A nanobody against an arthropod carbonyl reductase

This site on carbonyl reductase [NADPH] 1, from an arthropod, mixes nonpolar helix and strand surfaces with charged side chains and loop backbone. A binder, here a 122-residue nanobody, has to cover the greasy parts without leaving polar groups cut off from water and unpaired. Every structure and binding outcome described here is a computational prediction, not a measurement.

Target sequence, possibly one domain of the protein: MAQRVAVVTGSNKGVGFAIVRALCSKFEGDVFLTARNEERGKAAVEKLKSEGLNPKFHLLDIENTESIKSLAGFLKKEYGGLDVLVNNAAIAYKVNIFIV

Starting nanobody: QVQLQESGGGSVQPGGSLTLSCAASGYTDNIILMGWFRQAPGKENEGVAAIVLLDGTTTYADSVKGRFTISRDNAKDTVYLRMNSLKPEDTAIYYCASLTLDPRHGRLDDYWGQGTQVTVSS

Co-folded model of the target and the binder:
């Protein structure tokens, strides 16, 4: 089963959360909601599940190199790779979702 | 492909109001988010406001909160930026941009309009 993966940074609330919701409706593959706080991130996932969507969760603190490496290692192992999706939850010039 | 066409720019006095429009055409079903960016002379491009088209969630730059409102007309694939209480510091070229899921390679790509000038001066 080929699994494509999208990762949205800082996505337990705000625009990042809304992007996860939109991608769950349109993207053929797994969509990861991330947050630096595990409890808030899992709560956000549960809210989207209550809407009939199925995002996945991974911890991510974009200011912490070890957190970034942990996510990258997980994606490499489970999906065959991914650089890093940078979601600028403010207003971004560019946003990239890397798909494996 | 997505094409974006801005309109509504112009000159106003401080405290005035303008509404910008951005009409999207092409593969609009795959647009995730639309937003407004601006570039003043001699300055870097900065984000102003954005809206996620699926659920209407919005975000604003701190410098425009309470004065600017982004909204959408789903039936026409058009977003609007209502700018109130305009200041000389708001003078810039305003660009519409979209974040779009490209079905060919499953990647998010950005598309940009050509810009519309907003000038706020006494």
């Amino acid at each position: 089963m080929a699994q494509r993966v999208a990762v949205v940074t800082g996505s337990n609330k705000g625009v990042g959360f809304a992007i996860v919701r939109a991608l769950c409706s349109k993207f053929e593959g797994d969509v990861f909601l991330t947050a630096r706080n595990e409890e808030r991130g899992k709560a956000a996932v549960e809210k989207l599940k209550s809407e009939g969507l199925n995002p996945k969760f991974h911890l991510l603190d974009i200011e912490n190199t070890e957190s970034i490496k942990s996510l990258a290692g997980f994606l490499k192992k489970e999906y065959g790779g991914l650089d890093v999706l940078v979601n600028n939850a403010a207003i971004a010039y560019k946003v990239n979702i890397f798909i494996v | 492909q997505v094409q974006l066409q801005e309109s509504g720019g112009g000159s106003v006095q401080p405290g005035g109001s303008l509404t910008l429009s951005c009409a999207a055409s092409g593969y609009t079903d795959n647009i995730i988010l639309m937003g407004w960016f601006r570039q003043a002379p001699g300055k870097e491009n900065e984000g102003v406001a954005a809206i996620v088209l699926l659920d209407g969630t919005t975000t604003y730059a701190d410098s425009v909160k309470g004065r600017f409102t982004i909204s959408r007309d789903n039936a026409k694939d058009t977003v609007y930026l209502r700018m109130n209480s305009l200041k000389p510091e708001d003078t810039a070229i305003y660009y519409c941009a979209s974040l779009t899921l490209d079905p060919r390679h499953g990647r998010l790509d950005d598309y940009w309009g050509q810009g519309t000038q907003v000038t706020v001066s006494s």

At the outset, the nanobody's CDR1 and CDR2 loops lie along the target helix that runs through V15, I19 and K26, while CDR3 reaches the target's K26, F27, V95 and I97. Edits are always in the binder, and each mutant is compared with the parent, the best design so far.

The first mutant changes G to N at position 106 and D to K at position 110, both in CDR3. G106 only grazes target R4, F27 and I99, as D110 does Y93 and K94. Predicted binding is enhanced, and this mutant becomes the parent. N106 rests against target F27 and E28 and hydrogen-bonds to the E28 backbone, while K110 finds no lasting partner. The new amide is the likelier source of the gain, although neither edit is tested alone.

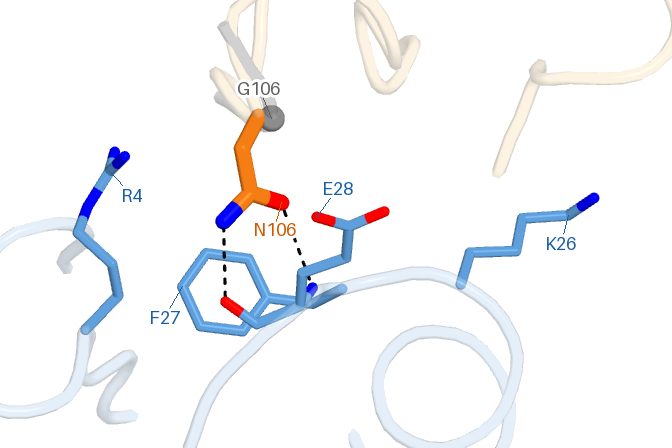
G to N at position 106, the old binder overlaid on the new pose, with the old residue gray, the new orange, and target R4, K26, F27 and E28 blue. Only one of the repeated predictions is pictured each time, with dashes for its possible hydrogen bonds; some don't hold up in repeat predictions, and the text doesn't count them.

Next come L to W at position 33 in CDR1 and V to L at position 52 in CDR2. The old residues touch target I19 and A18, respectively. The computed effect on binding is strongly unfavorable, so the parent stays. The mutant cannot be placed reliably on the target. Both edits add bulk against the helix, which suggests crowding by one or both.

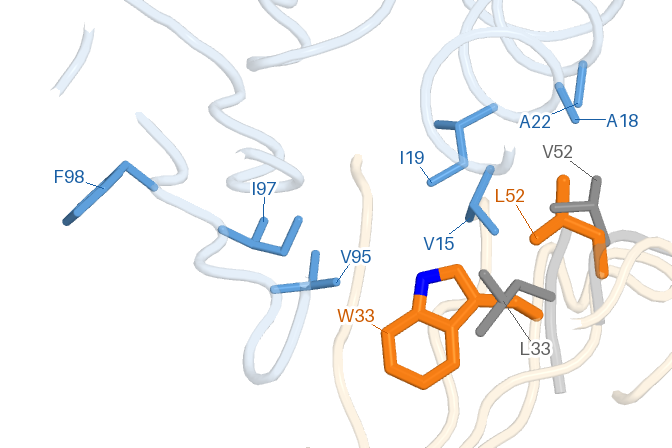
L to W at position 33 and V to L at position 52, with target V15, A18, I19 and A22.

Another mutant pairs L to D at position 54 in CDR2 with K to N at position 110. L54 lies against target R21 and A22, and K110 has no regular contact. The pair is predicted to be roughly affinity-neutral and is not kept. D54 forms a salt bridge with target K26 and N110 brushes V95, but binder D29 loses its backbone hydrogen bond to K26. The new charge pair may simply offset what is given up.

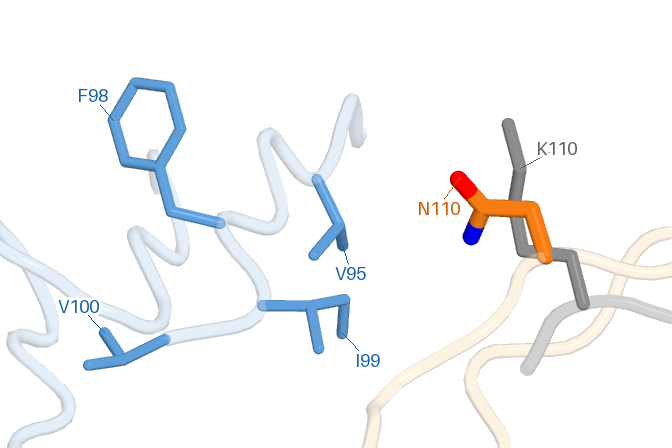
K to N at position 110, with target V95, F98, I99 and V100.

Now take T to Q at position 57 in CDR2 with N to R at position 106. In the parent, T57 touches target G14 and A18, and N106 holds F27 and E28. Modelled binding after these edits is about the same, and the parent stands. The binder shifts: Q57 adds target V15, and R106 lies against the like-charged target R4. Binder H105 gains hydrogen bonds to the K26 and E28 backbones, while binder I32 leaves K26. Gains and losses plausibly cancel.

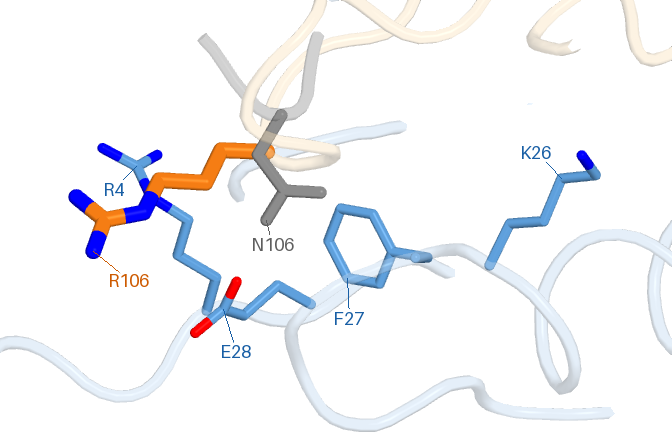
N to R at position 106, with target R4, K26, F27 and E28.

Here V to L at position 52 is examined alone, replacing the valine that meets target A18. Predicted binding is greatly diminished, and the edit is dropped. No dependable pose emerges. The fit against this small alanine may leave no room for a longer, differently branched side chain. This edit could account for the earlier double mutant's result, so the effect of W33 remains unknown.

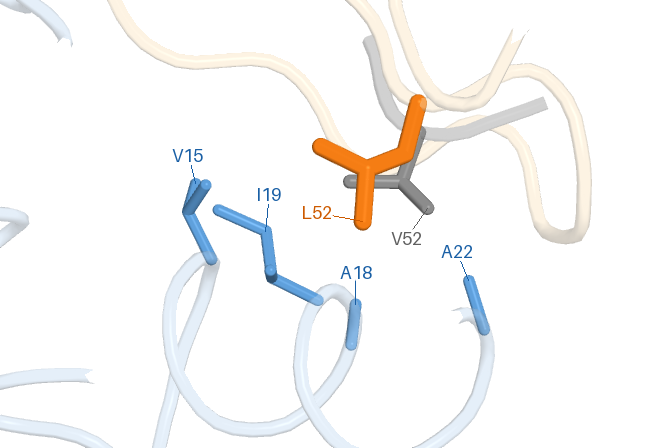
V to L at position 52, with target V15, A18, I19 and A22.

The edits G to V at position 35 in CDR1 and L to F at position 99 in CDR3 replace residues with no persistent target contact in the parent. Their predicted effect is strongly unfavorable, and neither is kept. F99 reaches target I97 and V35 stays out of contact, but binder L33 loses target I19. Added bulk may disturb how the loops sit together.

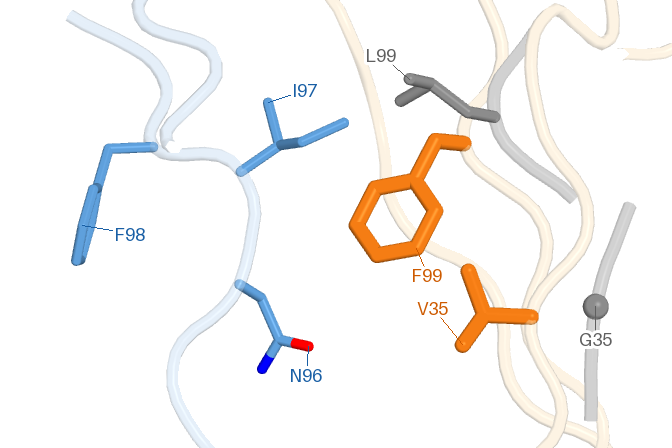
G to V at position 35 and L to F at position 99, with target N96, I97 and F98.

The following mutant combines L to E at position 33 with T to S at position 57. L33 covers target I19, and T57 meets G14 and A18. The prediction classes it as sharply affinity-reducing, and the parent is retained. There is no trustworthy pose to inspect. Burying a carboxylate against isoleucine would be costly, though the loss of threonine's methyl group could also contribute.

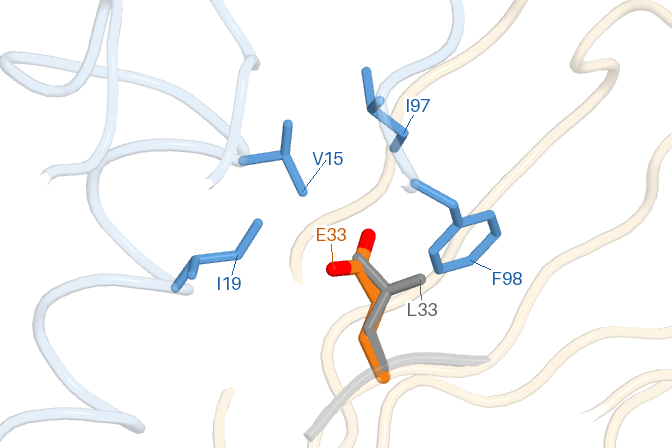
L to E at position 33, overlaid on the parent's pose, with target V15, I19, I97 and F98.

A to Y at position 50 enlarges a CDR2 residue that has no consistent contact with the target. Binding is predicted to be weaker, so alanine stays. Y50 reaches target I91, but the binder moves and its L33 comes away from target I19. The ring seems to gain its contact by displacing an existing one.

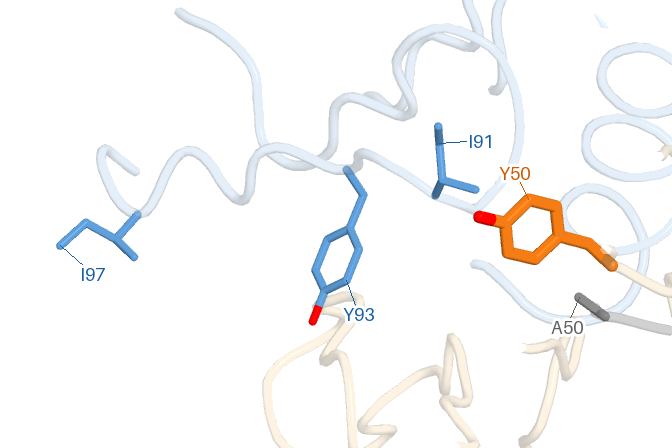
A to Y at position 50, with target I91, Y93 and I97.

Consider D to W at position 29 in CDR1 with L to Y at position 99. D29 hydrogen-bonds through its backbone to target K26, while L99 lacks a steady partner. Computed binding is diminished, and the parent is unchanged. W29 keeps the backbone bond. Y99 lies against target V95 and I97 and hydrogen-bonds to the V95 backbone, and binder H105 and N106 pick up target R4. Yet binder L33 again loses I19, hinting that this contact matters more than those added.

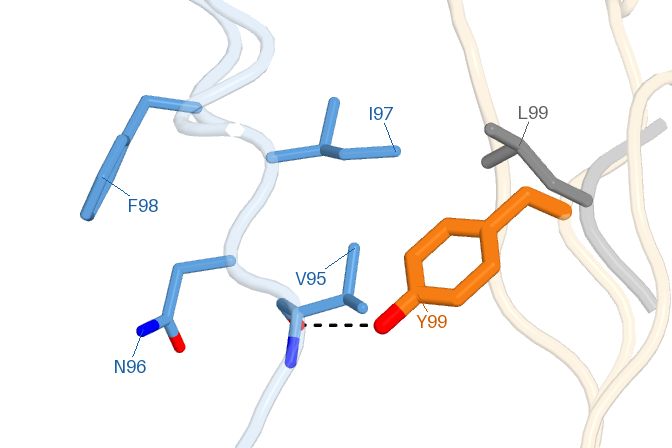
L to Y at position 99, with target V95, N96, I97 and F98.

N to W at position 30 replaces a CDR1 residue that only skims target K26. The predicted effect on binding is favorable, and this mutant becomes the parent. W30 packs against K26, which binder I32 no longer touches. Lysine has a long hydrocarbon stem beneath its charge, and a broad indole ring probably covers it better than a small amide can.

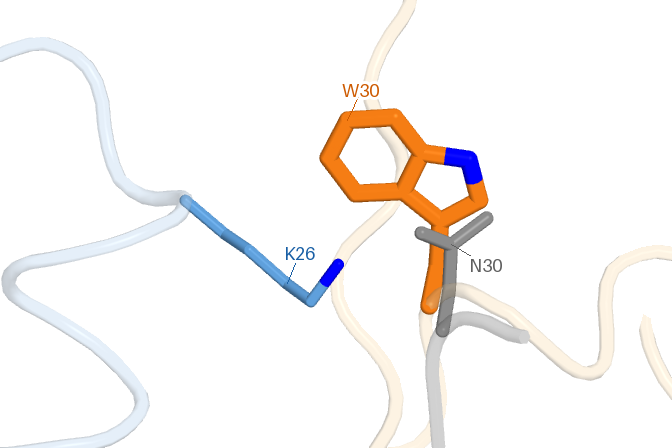
N to W at position 30, with target K26.

On this parent, L to Q at position 33 changes the residue that covers target I19. The edit is computed to be severely affinity-reducing and is discarded. The binder has no well-defined placement. Glutamine is uncharged and near leucine in size, so polarity or the loss of leucine's branched shape appears enough to spoil this contact.

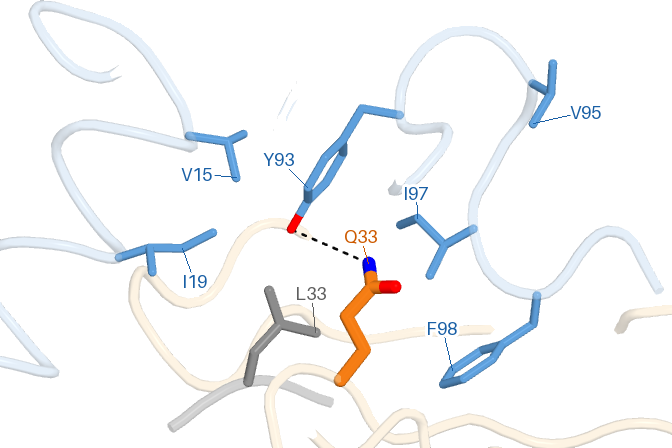
L to Q at position 33, with target V15, I19, Y93, V95, I97 and F98.

The next pair is T to I at position 59 in CDR2 and L to D at position 108 in CDR3. T59 touches target V15, and L108 now nestles against L23 and V84. Expected binding is far weaker, and both edits are left behind. No reliable complex is predicted. A charge facing that nonpolar patch is a reasonable suspect, but its effect cannot be separated from that of I59.

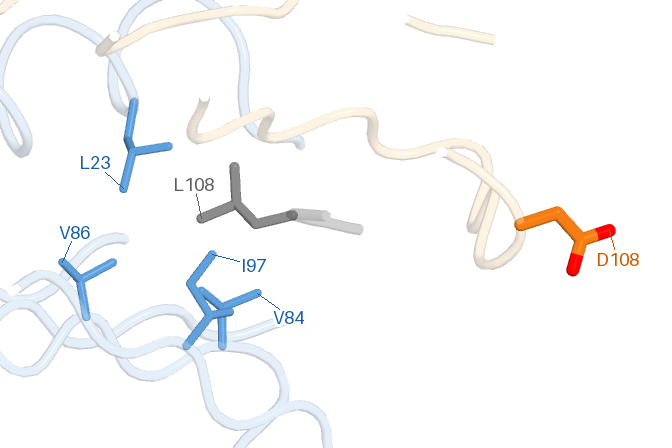
L to D at position 108, overlaid on the parent's pose, with target L23, V84, V86 and I97.

Here the edit is D to G at position 55, where the CDR2 aspartate forms a salt bridge with target R21. Predicted binding is diminished, so aspartate remains. G55 makes no lasting contact. Losing the charge pair is the simplest explanation, although glycine may also loosen the loop.

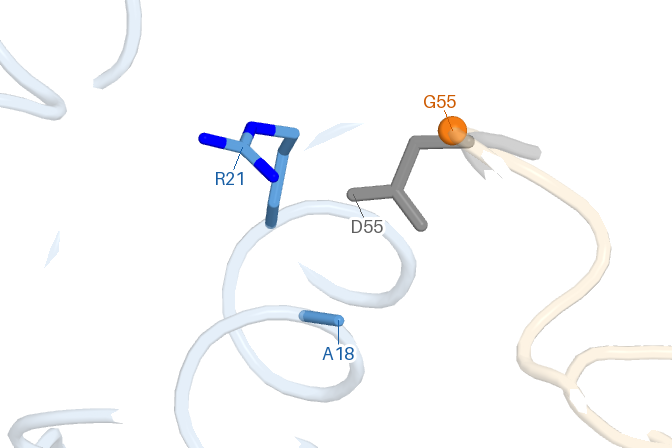
D to G at position 55, with target A18 and R21.

T to N at position 59 comes with L to V at position 108, changing the residues that meet target V15 and the L23 and V84 patch. The modelled effect is unfavorable, and the parent holds. N59 still touches V15, but V108 keeps only V84. The pose shifts, and binder I32 loses target A22. Valine may be too short to span the patch, though N59 could share the responsibility.

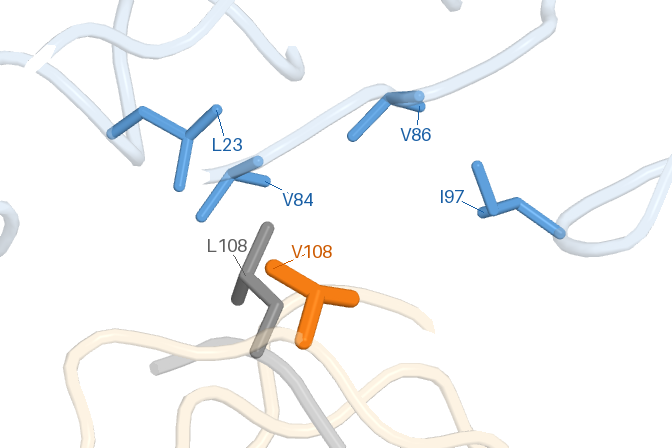
L to V at position 108, with target L23, V84, V86 and I97.

A single edit, L to Y at position 108, again replaces the leucine lying on target L23 and V84. It is predicted to be strongly affinity-reducing and is not carried forward. No convincing pose is found. Tyrosine is probably too large or too polar here, and together with the aspartate and valine mutants this suggests a space suited to leucine.

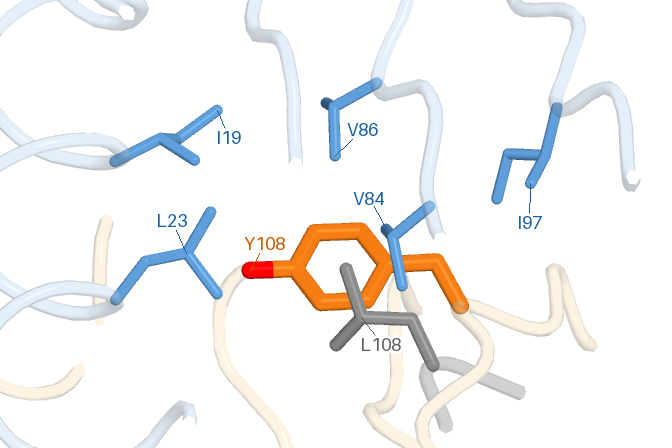
L to Y at position 108, with target I19, L23, V84, V86 and I97.

Another mutant carries T to Y at position 58 in CDR2 and H to T at position 105 in CDR3. T58 has no stable target contact, and H105 hydrogen-bonds through its backbone to target R4. Predicted binding is stronger, and this mutant becomes the parent. Y58 just grazes target V15, and T105 keeps the same backbone bond. These contacts do not explain the gain, and neither edit can be credited alone.

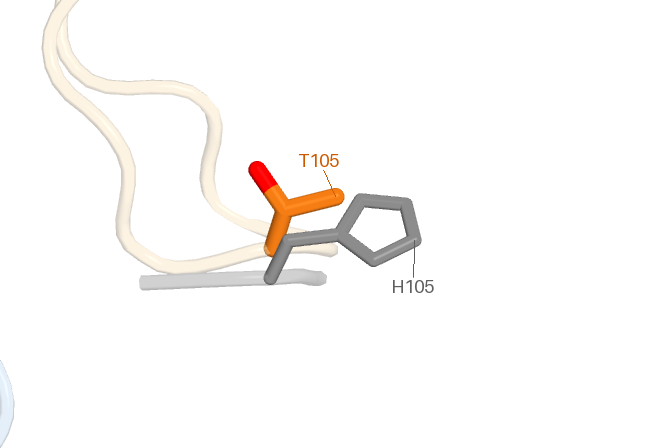
H to T at position 105, with no target residue near enough to be drawn.

That mutant is the best design overall. It carries W30, Y58, T105, N106 and K110, and is predicted to bind far better than the starting nanobody, with moderate confidence in the modelled interface.

Final nanobody: QVQLQESGGGSVQPGGSLTLSCAASGYTDWIILMGWFRQAPGKENEGVAAIVLLDGTYTYADSVKGRFTISRDNAKDTVYLRMNSLKPEDTAIYYCASLTLDPRTNRLDKYWGQGTQVTVSS

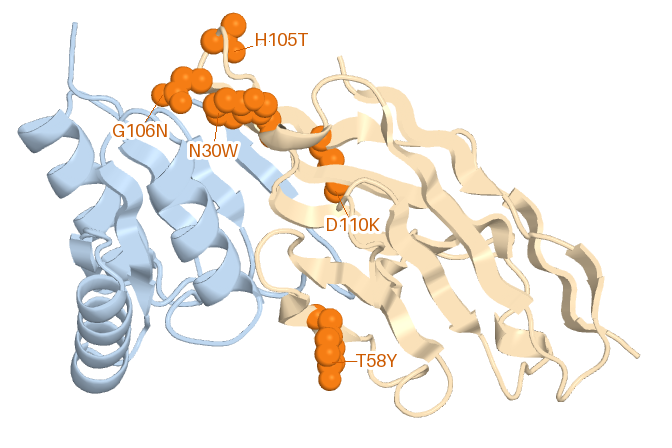
The whole final complex, with the target pale blue, the binder pale orange, and side chains that differ from the start as orange spheres.

The predictions favor a binder with closely fitting aliphatic side chains at the center: L33 on target I19, V52 on A18, and L108 across L23 and V84. Around them, they favor an acidic residue at binder position 55 for target R21 and a tryptophan at position 30 against K26. Binder N106, bonded to the target's E28 backbone, also looks useful, though it is never tested alone. Positions 54, 57 and 110 appear more tolerant, on the evidence of paired edits.

The predictions disfavor polar side chains at position 33, lengthening V52 to leucine, and a tyrosine at position 108, where charged or shorter residues also look doubtful. They likewise argue against added bulk around positions 35, 50 and 99 when the new contacts come at the price of lifting binder L33 off target I19.